The target was the biofilm development protein AriR from Enterobacterales.

Target sequence: MEQNALASTESQLSEYFQHAGSEYASEKEIIALIYKQLAAVKLRVSNKDIILALLERLESEHDVVQLDIYRQALELIVQRTPDDIAS

Starting nanobody, numbered sequentially rather than by an antibody scheme: QVQLQESGGGLVQAGGSLRLSCAASGSISNILESGWYRQAPGKEREFVAAILKKGKTNYADSVKGRFTISRDNAKNTVYLQMNSLKPEDTAVYYCAVLIEGETIYQYWGQGTQVTVSS

Here is the predicted structure of the unmutated complex.
Amino acid sequence: MEQNALASTESQLSEYFQHAGSEYASEKEIIALIYKQLAAVKLRVSNKDIILALLERLESEHDVVQLDIYRQALELIVQRTPDDIAS
Amino acid sequence: QVQLQESGGGLVQAGGSLRLSCAASGSISNILESGWYRQAPGKEREFVAAILKKGKTNYADSVKGRFTISRDNAKNTVYLQMNSLKPEDTAVYYCAVLIEGETIYQYWGQGTQVTVSS
Repeated sequence: MEQNALASTESQLSEYFQHAGSEYASEKEIIALIYKQLAAVKLRVSNKDIILALLERLESEHDVVQLDIYRQALELIVQRTPDDIAS
Repeated sequence: QVQLQESGGGLVQAGGSLRLSCAASGSISNILESGWYRQAPGKEREFVAAILKKGKTNYADSVKGRFTISRDNAKNTVYLQMNSLKPEDTAVYYCAVLIEGETIYQYWGQGTQVTVSS
């Protein structure tokens, strides 16, 4: 229950849009889209929900550019977890 | 609770091959994705390859066609077969495993050095 436990998904998405600038716009847009889709049917949306949705998209997508966007979005969500191997 | 042990790194000549292994042990419940990342000196860590729970594989463009990720579920081990190695493949290679428990956790190995000489 360690990583990602304390920050709400909605707060994390707001911080992404406010602080990251334009470099990850399509990755942040995908995360926001996934959040909105999940929030339409779930009372709470966690980082787990977003990660699972991204993994499902990675399984079904064939376009190389779109796969790169999904991988970058996944990396952004995972960056909220303490990184033991950062140099 | 989860330990990842990488092996198989070393020194190899350009054009050669290496096979990396990453054995997972400990409290492993549901592996969603296993993969490899690498970091060369002075560069940021970059994605290399991943294999998802249902078997779909994804590769970075720079390694596509030369590297193959595979998995042995009985041993909880994922492999990276690296063929046609180039000096630019020189890096520390890290295994990464995404596991579902009470929440989703990502675990990292300690890294194994791959050095490709010309």

Every structure and binding outcome described here was computed, not measured experimentally.

The first candidate gave the binder methionine in place of Leu52 and aspartate in place of Asn58, both in CDR2. Leu52 had rested against target Leu55, Leu58 and Glu59, while Asn58 grazed target Leu58, Leu67 and Arg71. Predicted binding deteriorated sharply. No reliable binding arrangement emerged, so contacts could not show which substitution was responsible.

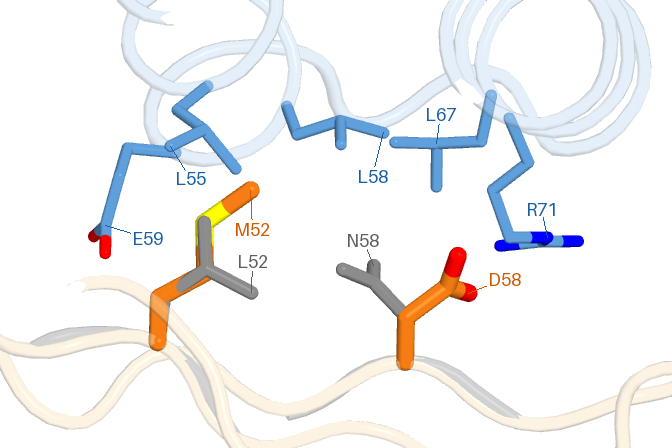
Binder Met52 and Asp58 are overlaid on the parent pose near target Leu55, Leu58 and Arg71, with old side chains gray, new ones orange and target residues blue. The close-ups each come from a single predicted structure, whose polar contacts are dashed; the description keeps to bonds found in a majority of the models.

Next came tryptophan in place of binder Lys56 (CDR2) and isoleucine in place of Tyr105 (CDR3). Lys56 had hydrogen-bonded to the backbone of target Leu58 and Glu61 and leaned on Glu59; Tyr105 touched target Gln3. This candidate was expected to bind far less tightly than the parent sequence. Its placement was uncertain, but tryptophan probably could not reproduce the bonds made by lysine's amino group.

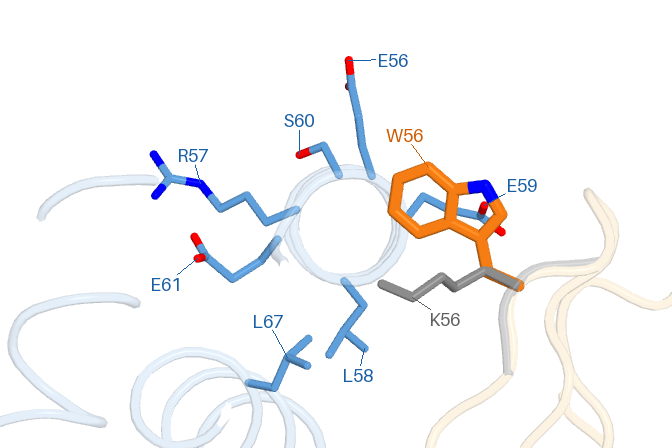
Binder Trp56 is overlaid on the parent pose near target Leu58, Glu59 and Glu61.

The third candidate carried proline in place of Glu33 (CDR1), which had touched target Leu55, and tryptophan in place of Glu102 (CDR3), which had no lasting contact. Benchmarked against the parent sequence, it ranked far lower for predicted binding. No dependable complex formed in the model. Proline might have strained the backbone, although the bulky tryptophan could also have interfered.

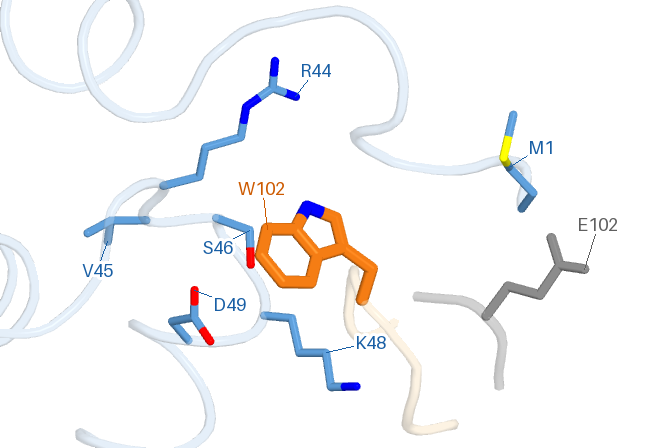
Binder Trp102 is overlaid on the parent pose near target Arg44, Lys48 and Asp49.

Alanine in place of binder Leu52 was paired with histidine in place of Tyr59, also in CDR2. The leucine had met target Leu55, Leu58 and Glu59; the tyrosine had no steady partner. Modelled binding weakened greatly, and the binder's position became unclear. Alanine's methyl group was plausibly too short to cover that greasy stretch of helix, though the substitution was not tested alone.

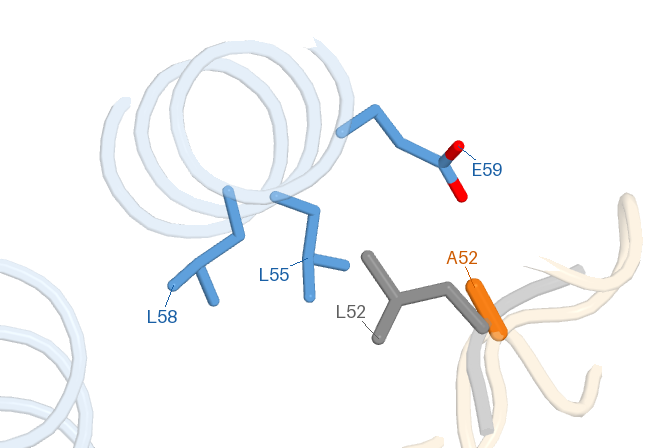
Binder Ala52 is overlaid on the parent pose near target Leu55, Leu58 and Glu59.

Another candidate put phenylalanine in place of the same Leu52, with glutamate in place of neighbouring Lys53, which lacked a stable target contact. It was predicted to bind less tightly than the parent sequence. Without a trustworthy pose, the cause remained open: the ring might have fitted poorly, or target Glu59 might have repelled the added acid.

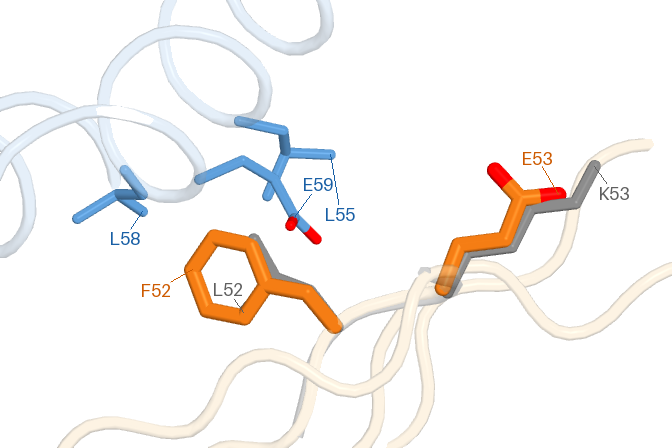
Binder Phe52 and Glu53 are overlaid on the parent pose near target Leu55, Leu58 and Glu59.

In the binder's CDR3, asparagine in place of Thr103 accompanied arginine in place of Gln106. Thr103 had brushed target Lys48, and Gln106 lay against target Val78. Compared with the parent sequence, this candidate ranked much lower for computed binding. Its orientation was unresolved, but placing a charge against hydrophobic valine could have been costly.

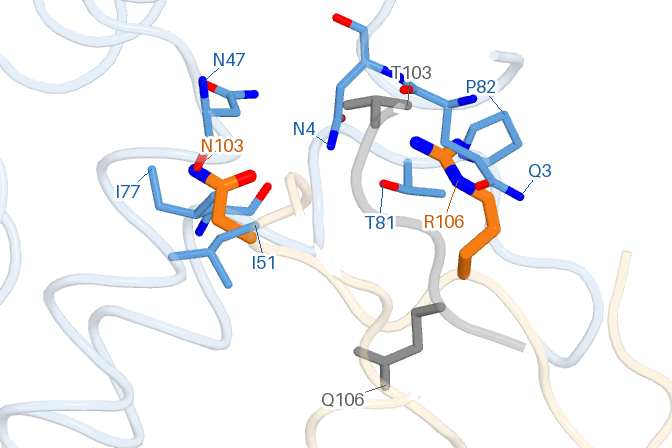
Binder Asn103 and Arg106 are overlaid on the parent pose near target Asn47, Ile51 and Ile77.

The seventh candidate had glutamine in place of Glu33 and isoleucine in place of Leu52. Both old residues had touched target Leu55, with Leu52 also reaching Leu58 and Glu59. Predicted binding improved, and this became the parent sequence.

The binder shifted. Gln33 hydrogen-bonded to target Arg71, while Ile52 kept target Leu58 and Glu59 but left Leu55. Binder Tyr37 gained a hydrogen bond to target Glu75, the backbone of binder Lys54 bonded to target Glu59, and binder Leu98 met target Leu74. The benefit may have come from this broader reseating, and neither substitution could be credited alone.

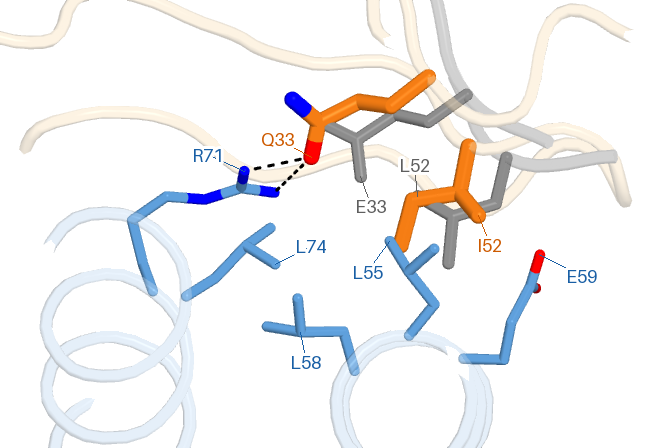
Binder Gln33 and Ile52 appear with target Leu55, Leu58, Glu59 and Arg71.

The new parent received valine in place of Leu32 (CDR1) and histidine in place of Tyr107 (CDR3). Leu32 had nestled against target Leu52 and Leu55, whereas Tyr107 made no consistent contact. The candidate was expected to bind much more weakly than its parent. It had no reliable pose; the shorter valine perhaps failed to reach the target's leucines, though an indirect effect of histidine remained possible.

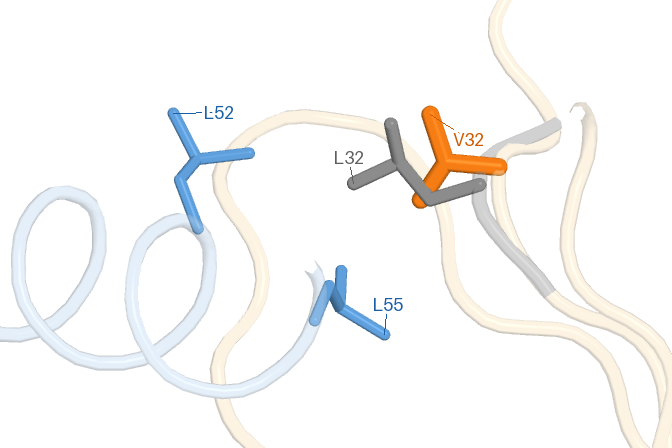
Binder Val32 is overlaid on the parent pose near target Leu52 and Leu55.

Tyrosine in place of that same Leu32 was then combined with tyrosine in place of binder Leu98 (CDR3), which had contacted target Leu74 and Val78. Against the parent sequence, the pair ranked far lower for predicted binding. The complex could not be modelled with confidence. Large, hydroxyl-tipped rings may have suited these nonpolar sites less well than leucine.

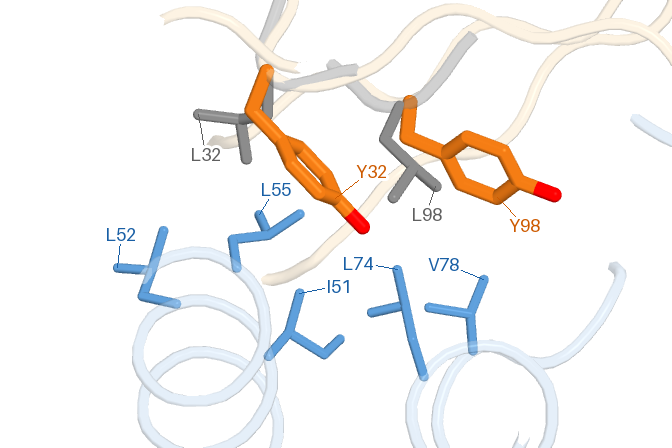
Binder Tyr32 and Tyr98 are overlaid on the parent pose near target Leu52, Leu55, Leu74 and Val78.

The tenth candidate introduced glutamate in place of both Ala50 and Lys54 in CDR2. Ala50 had skimmed target Arg71. Lys54 had formed a salt bridge with target Glu56, besides touching Glu59 and bonding to it through the backbone. Computed binding deteriorated steeply, leaving no settled arrangement. Reversing the charge at position 54 probably turned attraction into repulsion, and Glu50 might have added crowding.

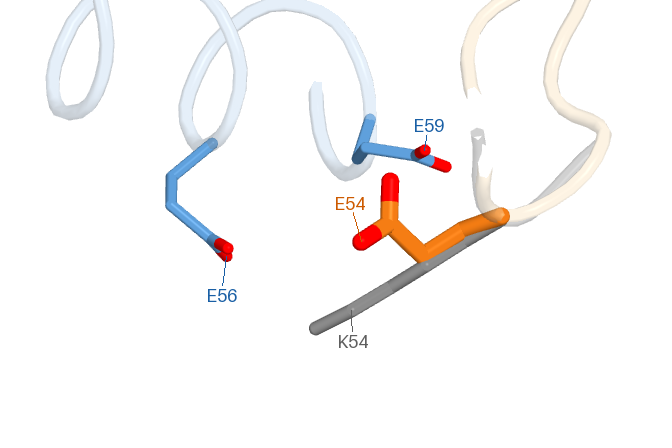
Binder Glu54 is overlaid on the parent pose near target Glu56 and Glu59.

Valine in place of binder Ile52 came with glutamine in place of Leu98. Ile52 had covered target Leu58 and Glu59, and Leu98 target Leu74 and Val78. This candidate was predicted to bind far less tightly than the parent sequence. New contacts could not be assigned, but both substitutions reduced the hydrophobic surface available, a plausible source of the loss.

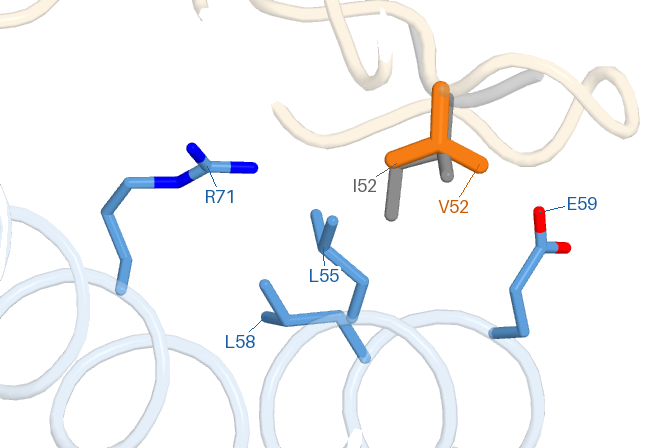
Binder Val52 is overlaid on the parent pose near target Leu55, Leu58 and Glu59.

The following candidate used tyrosine in place of Ala50, which lightly touched target Arg71, and leucine in place of Lys56, which bonded to the backbone of target Leu58 and Glu61. Benchmarked against the parent sequence, it ranked much lower for modelled binding. Its pose was doubtful. Leucine's side chain could not donate hydrogen bonds, and tyrosine may have overfilled alanine's space.

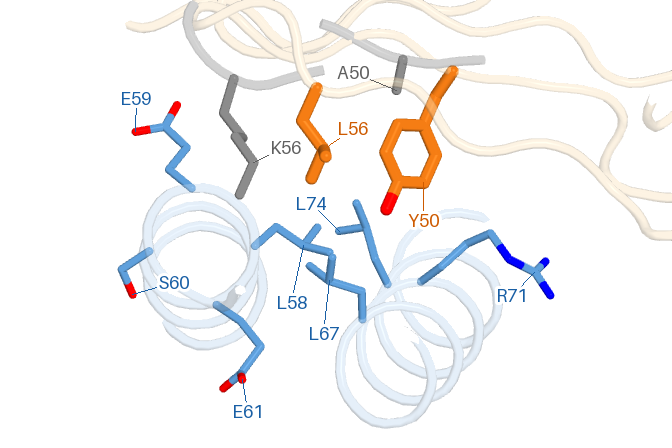
Binder Tyr50 and Leu56 appear with target Leu58, Glu61 and Arg71.

Aspartate in place of binder Gln33 was tried with tyrosine in place of Gln106. The former glutamine had hydrogen-bonded to target Arg71, and the latter rested on target Val78. Predicted binding fell markedly, with no credible placement on the target. Aspartate could in principle pair with arginine, but it may have been too short here, or the tyrosine too bulky.

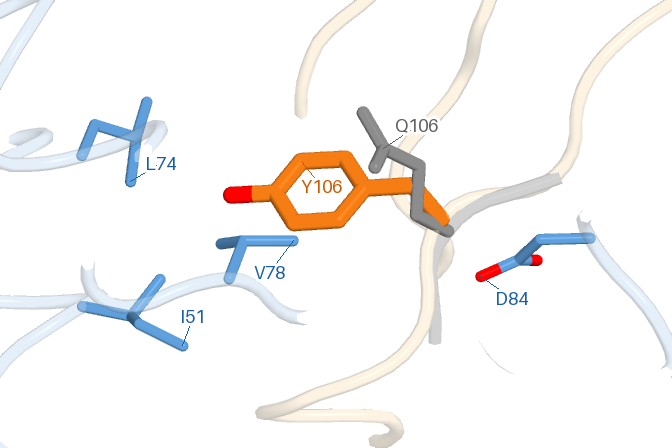
Binder Tyr106 is overlaid on the parent pose near target Ile51, Leu74 and Val78.

The fourteenth candidate had leucine in place of Gln33, the partner of target Arg71, and tyrosine in place of Leu98, which met target Leu74 and Val78. It was expected to bind far more loosely than the parent sequence. The geometry was again uncertain. Leucine lacked a polar group for the arginine, although Tyr98, also present in an earlier poor candidate, was equally suspect.

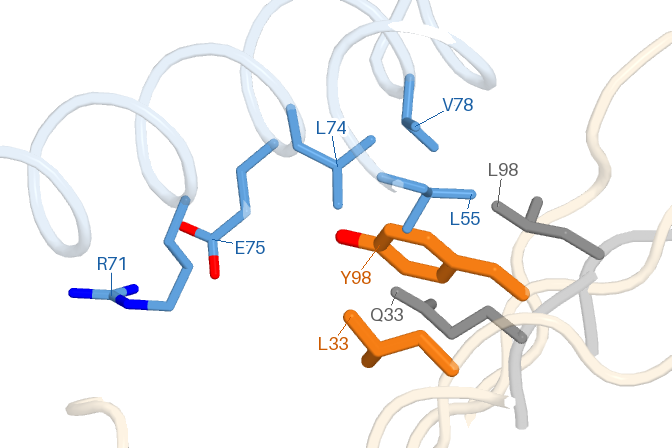
Binder Leu33 and Tyr98 appear with target Arg71, Leu74 and Val78.

Histidine in place of binder Asn58 was paired with threonine in place of Tyr105. Asn58 had only grazed target Leu67 and Arg71, and Tyr105 had no steady contact in this parent. Against the parent sequence, the candidate ranked higher for predicted binding, and both substitutions were carried forward.

His58 lay against target Leu67 and Arg71 and hydrogen-bonded to Asp68 and Arg71, while Thr105 found no lasting partner. The histidine ring, able both to pack and to bond, offered a plausible explanation, though it was never tested alone. There were possible costs too: binder Asp61 approached the like-charged target Asp68, and binder Leu98 lost target Leu74.

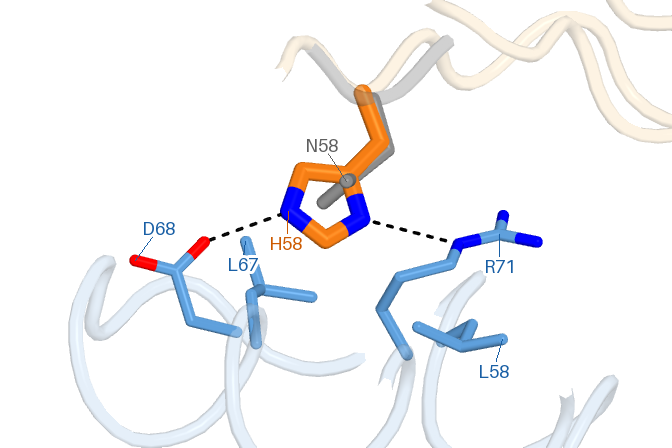
Binder His58 appears with target Leu58, Leu67, Asp68 and Arg71.

The next candidate restored glutamate in place of Gln33 and leucine in place of Ile52. Gln33 had bonded to target Arg71, and Ile52 had touched target Leu58 and Glu59. Modelled binding improved, and both substitutions were kept.

Glu33 now formed a salt bridge with target Arg71, both restored residues touched target Leu55, and binder Leu98 regained target Leu74. Glu33 had lacked that salt bridge at the start, which suggested that the value of this pair depended on its surroundings, perhaps including His58 beside the same arginine.

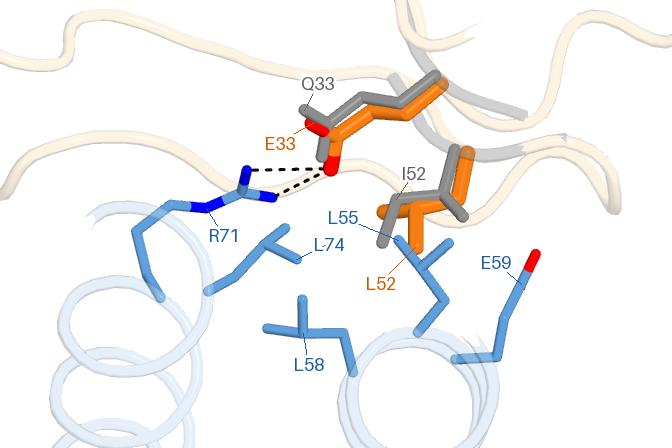
Binder Glu33 and Leu52 appear with target Leu55, Leu58, Glu59 and Arg71.

This last candidate was the best overall. It differed from the start only by histidine in place of Asn58 and threonine in place of Tyr105, yet ranked far higher for predicted binding, with a confidently modelled interface.

Final sequence: QVQLQESGGGLVQAGGSLRLSCAASGSISNILESGWYRQAPGKEREFVAAILKKGKTHYADSVKGRFTISRDNAKNTVYLQMNSLKPEDTAVYYCAVLIEGETITQYWGQGTQVTVSS

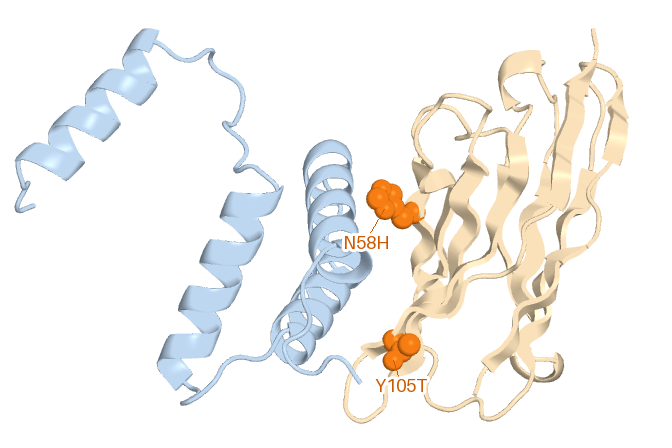
The whole final complex shows the target in pale blue and the binder in pale orange, with binder His58 and Thr105 as orange spheres.

The predictions favored a binder that covered AriR's helices with medium-sized hydrophobic side chains: Leu32 on target Leu52 and Leu55, binder Leu52 on target Leu55 and Leu58, Leu98 on target Leu55, Leu74 and Val78, and Ile104 on target Ile51 and Leu52. Binder Gln106 also rested on Val78.

Around that core, they favored complementary polar groups. Target Arg71 was met by the binder's acidic Glu33, hydrogen-bonding His58 and framework Phe47. Binder Lys54 paired with target Glu56, Lys56 bonded to the target backbone, framework Tyr37 reached target Glu75, and Glu100 paired with target Lys48.

They disfavored candidates that shortened binder positions 32 or 52, put aromatic rings at 32, 50, 52, 98 or 106, added acids at 53 or 54, or gave up Lys56 or Leu98. Because every candidate changed two residues, these cautions applied most firmly to the combinations tried.